The target is the phage portal protein from Eubacterium.

Target sequence: MLEGRTKTININEYSKAGDDRICQFYANINSDAPETMDMGRSILNQELYKINRVQAMKDQADFETYVYGIQDEMIAEKNNSQEVTE

Starting nanobody sequence: EVQLVESGGGVVQPGRSLRLSCAASGFTIGIYTMHWVRQAPGKGLEWIGNIFVRGRANYNPSLKSLVTISRDDSTNTLYLQMNSLRAEDTAIYYCARRGSYYFSSSNILRGLDYWGKGTLVTVSS

In silico complex, binder last:
Amino acid sequence: MLEGRTKTININEYSKAGDDRICQFYANINSDAPETMDMGRSILNQELYKINRVQAMKDQADFETYVYGIQDEMIAEKNNSQEVTE
Amino acid sequence: EVQLVESGGGVVQPGRSLRLSCAASGFTIGIYTMHWVRQAPGKGLEWIGNIFVRGRANYNPSLKSLVTISRDDSTNTLYLQMNSLRAEDTAIYYCARRGSYYFSSSNILRGLDYWGKGTLVTVSS
Repeated sequence: MLEGRTKTININEYSKAGDDRICQFYANINSDAPETMDMGRSILNQELYKINRVQAMKDQADFETYVYGIQDEMIAEKNNSQEVTE
Repeated sequence: EVQLVESGGGVVQPGRSLRLSCAASGFTIGIYTMHWVRQAPGKGLEWIGNIFVRGRANYNPSLKSLVTISRDDSTNTLYLQMNSLRAEDTAIYYCARRGSYYFSSSNILRGLDYWGKGTLVTVSS
């Protein structure tokens, strides 16, 4: 009998202007505590980020939407595998 | 140059609500993930929650029903709303900024690059 399975999802994606990477987005989600997800951004080129801030912020919002969906699924799976008794 | 200043702490009765503020200067709060952390007397740091750039907030499951994190980009201010306060909520409350570089699935407090000095909340009858 299997017991104690956990999963970790690590997501990385870039915001680009043409062929140039502006920043990197990342998220890490653990199945045993998906509610404590963290997400961040690393600016790879400060000057390009300043020039392309509107695009980079849009790309960040799109990345967040994708990651929110994954977080929601993992929270739902955790709740379904745990019976809550009041 | 980068500063975070918490305010709104004080003595409150159990069962009451309190809203803390964290005024940010030297950077634009709305383009960083921001966090609230607290430390009860003699205890370690306890993560309360965060708020992402688009406004989704995540909370420590043990505190989820008691706290709400929000942000006002026009005033560059982060908020923590706390409800139904208990004596165990007595702590110094800090706001902190997620650094622009992050490599780990480890401790969520790691990589918080700037912290405020904290504001004390005392829950006492």

However plausible, the structures and binding effects described here are computed predictions, and none has been measured.

## Mutant 1: Ile31 to tyrosine

The binder with tyrosine in place of Ile31 is predicted to match the template, meaning the best design so far, here the starting nanobody. In CDR1, the backbone of Ile31 hydrogen-bonds to the target's Arg41, whereas tyrosine rests against the target's Met57. One contact seems to offset the other, and isoleucine stays.

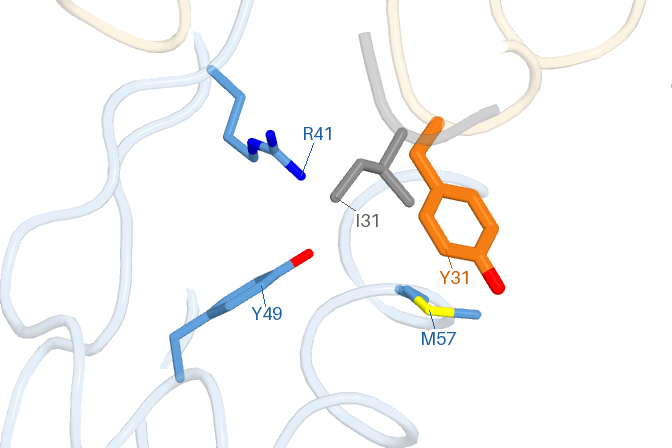
Tyrosine (orange) in place of Ile31 (gray), with target residues Arg41, Tyr49 and Met57 (blue). Dashes in these pictures mark polar contacts in a single prediction; the text goes by what most predictions agree on, which may be fewer bonds.

## Mutant 2: Asn58 to tryptophan

With tryptophan in place of Asn58, predicted binding weakens. This CDR2 asparagine hydrogen-bonds to the target's Gln71. The mutant cannot be placed reliably on the target, but a bulky ring probably cannot reproduce that compact polar link.

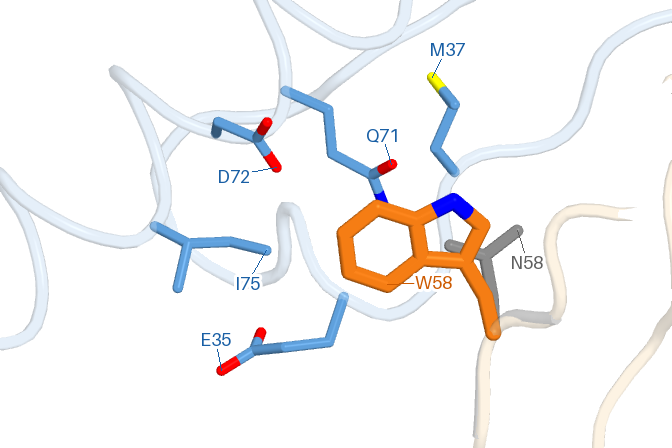
Tryptophan in place of Asn58, overlaid on the template's pose near target Glu35, Met37 and Gln71.

## Mutant 3: Gly55 to serine

The binder takes serine in place of Gly55, and its modelled affinity holds steady. This CDR2 glycine has no consistent target contact, and the mutant's pose is uncertain, so contacts explain little. The template keeps glycine.

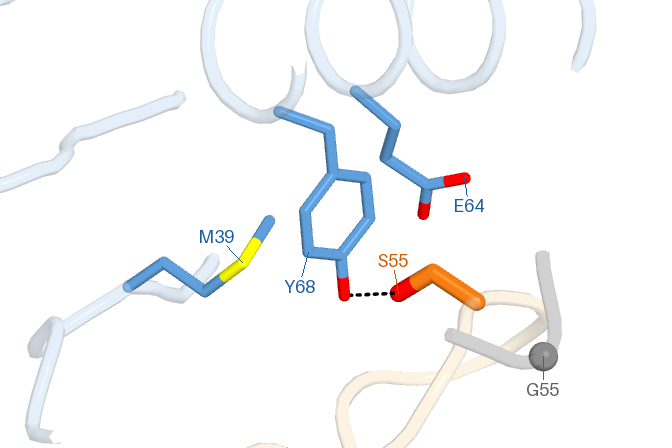
Serine in place of Gly55, with target Met39, Glu64 and Tyr68.

## Mutant 4: Arg56 to methionine

The mutant with methionine in place of Arg56 looks, in the prediction, like a worse binder than the template. From CDR2, arginine lies against Tyr68 on a target helix, hydrogen-bonds to its Gln71 and forms a salt bridge with its Asp72. No dependable pose emerges for methionine, which is long but lacks the charge and hydrogen-bond donors those links need.

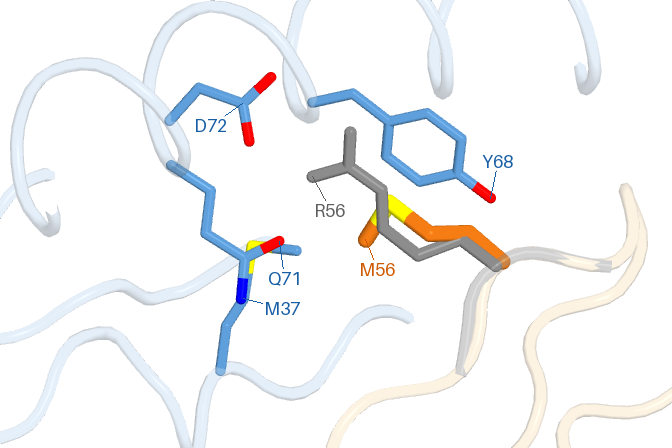
Methionine in place of Arg56, overlaid on the template's pose near target Tyr68, Gln71 and Asp72.

## Mutant 5: Arg54 to alanine

The binder with alanine in place of Arg54 is predicted to outbind the template by a wide margin. This CDR2 arginine sits against the target's helical Ala61 and Glu64, hydrogen-bonding to Thr65 and the Ala61 backbone. Alanine gives up those bonds but keeps the packing and its own backbone bond to Glu64.

Elsewhere, binder Val53 gains a hydrogen bond to target Glu64, and binder Ser100 and Tyr101 gain bonds to target Arg41. Bonds from binder Thr33 to target Met39 and from Ser100 to target Ser42 disappear. A methyl group may let the loop settle more comfortably against the helix. This mutant becomes the template.

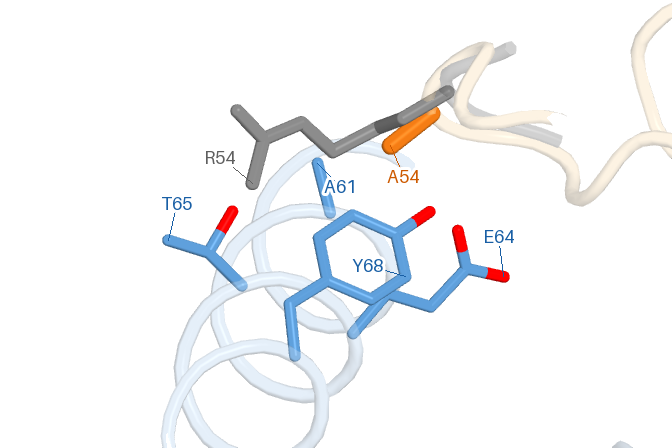
Alanine in place of Arg54, with target Ala61, Glu64, Thr65 and Tyr68.

## Mutant 6: Arg98 to glutamine

With glutamine in place of Arg98, predicted binding improves. The CDR3 arginine hydrogen-bonds to the target's Tyr26 and pairs with its Asp38. Glutamine instead bonds to the backbone of target Met39, while binder Ser100 and Tyr101 lose their bonds to target Arg41. A shorter, neutral amide may suit this strand better, since salt bridges often repay little of the cost of shedding water. The change joins Ala54 in the template.

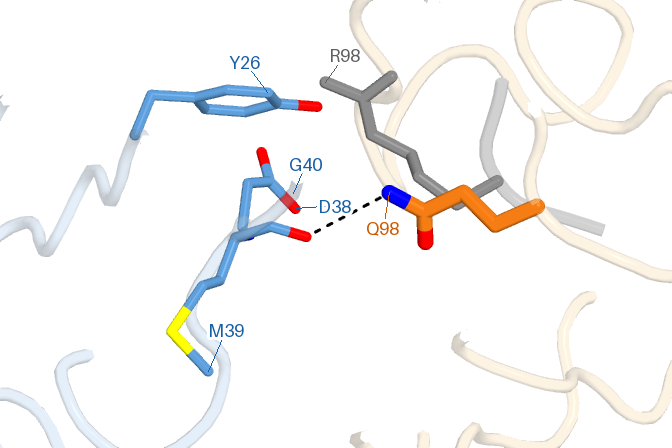
Glutamine in place of Arg98, with target Tyr26, Asp38 and Met39.

## Mutant 7: Phe52 to histidine

Histidine goes in place of Phe52, and computed affinity falls sharply. The CDR2 phenylalanine nestles among the target's Met37, Met39 and Tyr68. The mutant's placement is unreliable, but a smaller, more polar ring plausibly suits this hydrophobic patch poorly.

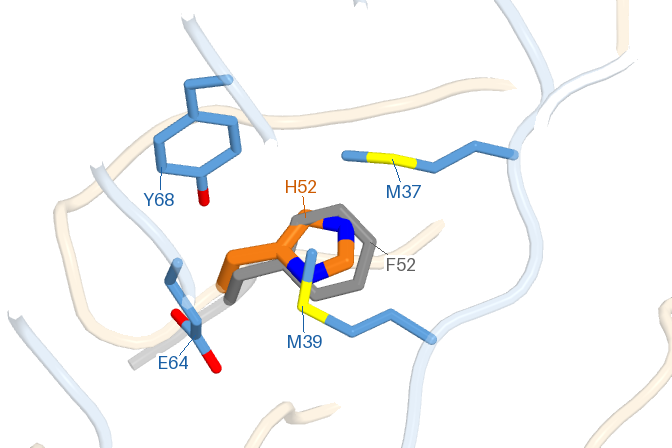
Histidine in place of Phe52, with target Met37, Met39 and Tyr68.

## Mutant 8: Ser100 to arginine

The mutant with arginine in place of Ser100 is modelled as a much worse binder than the template. This CDR3 serine hydrogen-bonds through its backbone to the target's Ser42. Arginine may be too large so close to the strand, though there is no trustworthy pose to confirm it.

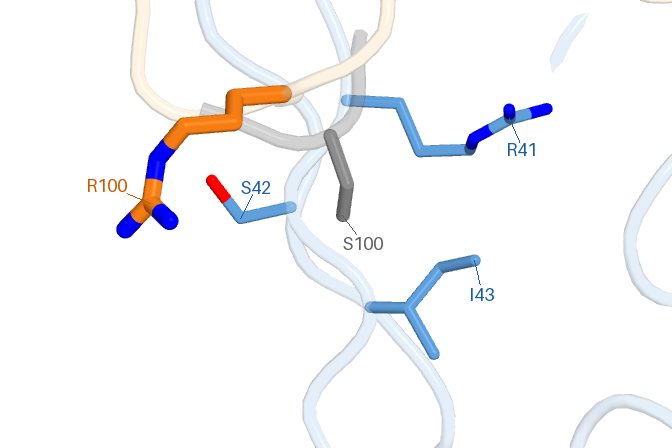
Arginine in place of Ser100, overlaid on the template's pose near target Arg41, Ser42 and Ile43.

## Mutant 9: Gly99 to tyrosine

The binder with tyrosine in place of Gly99 is expected to underperform the template badly. Glycine only grazes the target's Arg41, and the mutant has no settled pose, so contacts do not explain the loss. CDR3 may need glycine's small size or backbone freedom.

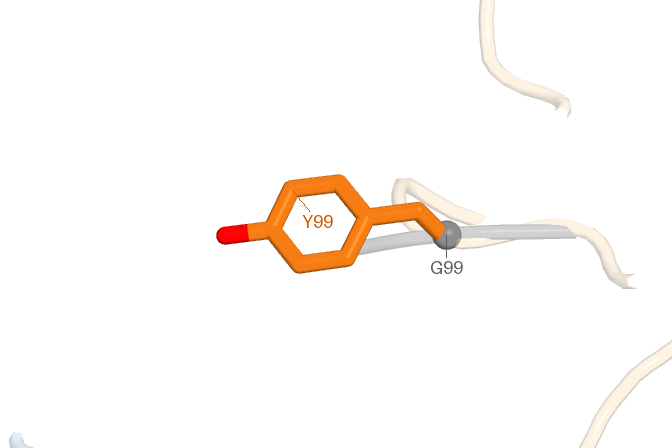
Tyrosine in place of Gly99, overlaid on the template's pose, with no target residue close enough to draw.

## Mutant 10: Phe103 to arginine

With arginine in place of Phe103, predicted binding holds steady. The backbone of this CDR3 phenylalanine hydrogen-bonds to the target's Tyr26. Arginine makes no lasting contact, but binder Tyr101 gains a backbone bond to target Ser42, which may compensate. Phenylalanine stays.

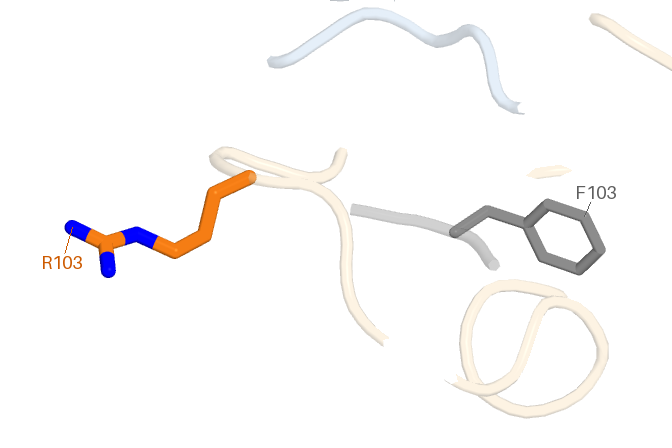
Arginine in place of Phe103, with the template overlaid on the mutant's pose and no target residue in range.

## Mutant 11: Arg56 to methionine

Methionine again goes in place of Arg56, now alongside Ala54 and Gln98, and modelled affinity falls steeply. In this template, arginine retains its contacts with the target's Tyr68, Gln71 and Asp72 and also hydrogen-bonds with Tyr68. The mutant's pose is again doubtful, but losing this polar network is the likely cost.

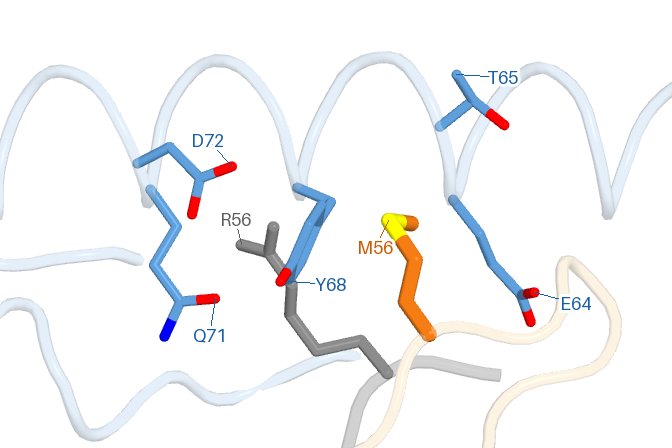
Methionine in place of Arg56, with target Tyr68, Gln71 and Asp72.

## Mutant 12: Tyr102 to tryptophan

The mutant with tryptophan in place of Tyr102 looks like a worse binder than the template in the prediction. Either ring reaches from CDR3 to lie against the target's Tyr26, so the contacts leave the difference unexplained.

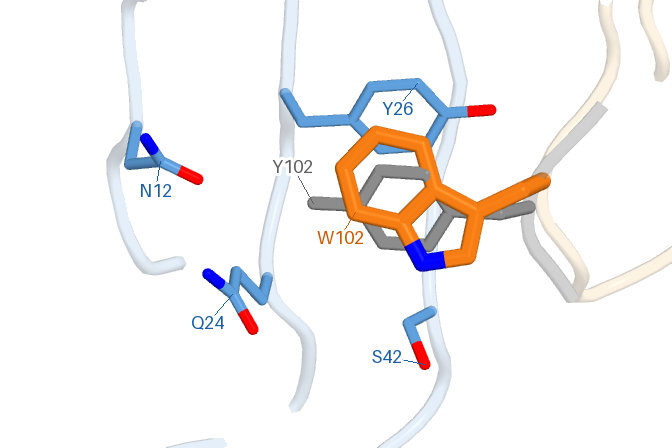
Tryptophan in place of Tyr102, with target Gln24, Tyr26 and Ser42.

## Mutant 13: Ala54 to histidine

The binder with histidine in place of Ala54 is predicted to fall far short of the template. Alanine now fits against the target's Ala61, Glu64 and Tyr68, with its backbone bonded to Glu64. Histidine yields no reliable pose, and its ring may crowd the helix.

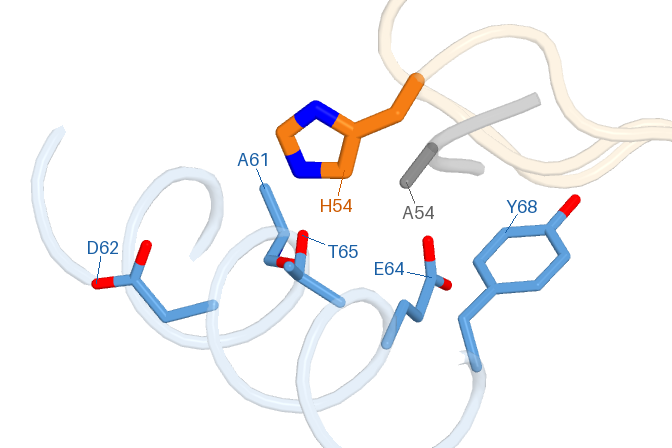
Histidine in place of Ala54, with target Ala61, Glu64 and Tyr68.

## Mutant 14: Ala54 to tyrosine

With tyrosine in place of Ala54, computed binding weakens greatly. The mutant's placement is uncertain, but as with histidine, there is probably too little room for a ring where alanine meets the target helix.

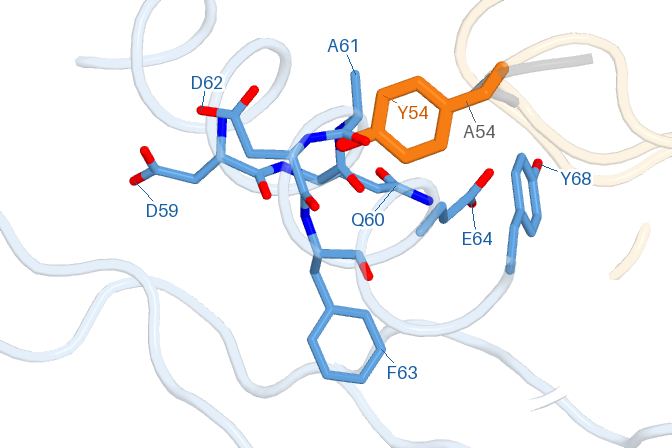
Tyrosine in place of Ala54, overlaid on the template's pose near target Ala61, Glu64 and Tyr68.

## Mutant 15: Gly99 to glutamate

The binder takes glutamate in place of Gly99, and its predicted affinity falls. Where glycine brushes the target's Arg41, glutamate finds no stable partner. Binder Tyr101 gains contact with target Ser42, while binder Phe103 loses its bond to target Tyr26, suggesting that a side chain here disturbs CDR3.

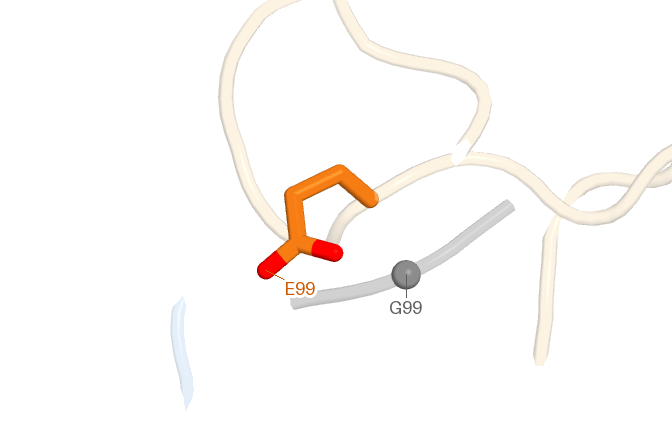
Glutamate in place of Gly99, with no target residue near enough to show.

## Mutant 16: Ala54 to serine

The mutant with serine in place of Ala54 is modelled as a far worse binder than the template, and no convincing pose emerges. Serine adds only a hydroxyl, so size alone is unlikely to explain this position. Burying a polar group where alanine's methyl meets the helix may also be costly.

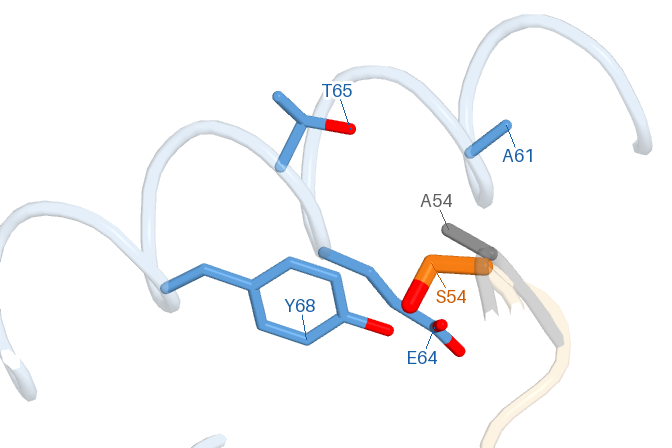
Serine in place of Ala54, overlaid on the template's pose near target Ala61, Glu64 and Tyr68.

## Mutant 17: Asn58 to histidine

The binder with histidine in place of Asn58 is expected to trail the template by a large margin. Here asparagine hydrogen-bonds to the backbone of the target's Met37. Histidine can also form hydrogen bonds, but like tryptophan it may have an unsuitable shape, an inference its uncertain pose cannot confirm.

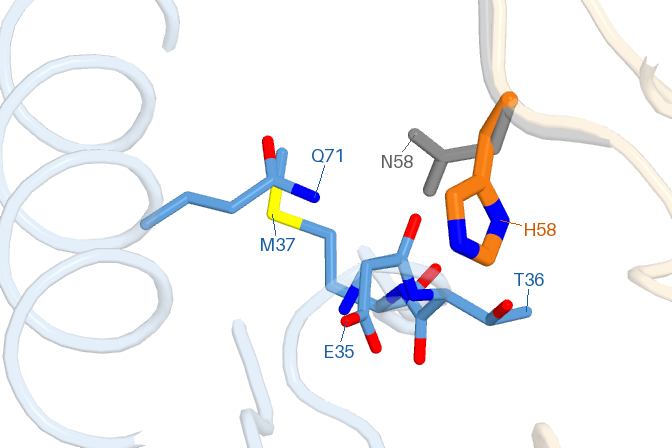
Histidine in place of Asn58, overlaid on the template's pose near target Glu35, Thr36, Met37 and Gln71.

## Mutant 18: Ile31 to aspartate

With aspartate in place of Ile31, predicted binding improves. In this template, isoleucine bonds through its backbone to the target's Arg41 and touches its Met57. Aspartate keeps both contacts and adds a salt bridge to Arg53 on the target helix, the likely source of the gain. The change is kept.

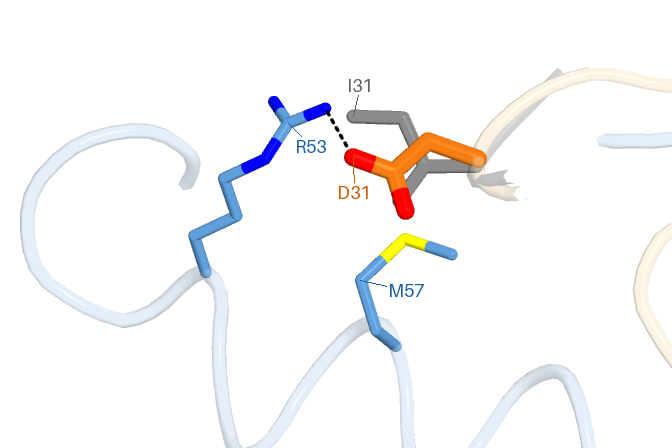
Aspartate in place of Ile31, with target Arg53 and Met57.

## The final design and what the target favors

The best design carries Asp31, Ala54 and Gln98. Its interface is modelled with confidence, and it is predicted to bind far better than the starting nanobody.

Final sequence: EVQLVESGGGVVQPGRSLRLSCAASGFTIGDYTMHWVRQAPGKGLEWIGNIFVAGRANYNPSLKSLVTISRDDSTNTLYLQMNSLRAEDTAIYYCARQGSYYFSSSNILRGLDYWGKGTLVTVSS

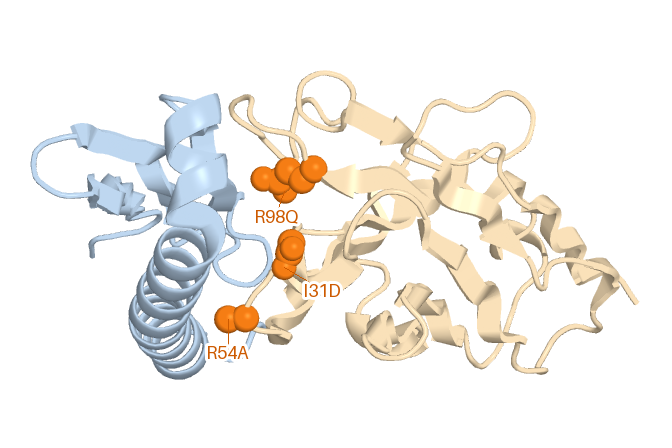
The final complex, with the target pale blue, the binder pale orange and its Asp31, Ala54 and Gln98 side chains as orange spheres.

The predictions favor an interface anchored by CDR2. Binder position 52 wants a hydrophobic ring against the target's Met37, Met39 and Tyr68, and position 54 a small, nonpolar alanine against the helix. Arginine at 56 engages the target's Tyr68, Gln71 and Asp72, while a compact asparagine at 58 bonds to the target's loop backbone and Gln71.

Around that core, the predictions favor aspartate at binder position 31 facing the target's Arg53, glutamine at 98 reaching the target's Met39 backbone, and tyrosine over tryptophan at 102. They argue against rings, arginine or serine at 54, histidine at 52, methionine at 56, rings at 58, and larger residues in place of Gly99 or Ser100. A snug fit and well-placed polar groups appear to matter more than long side chains that reach more of the target.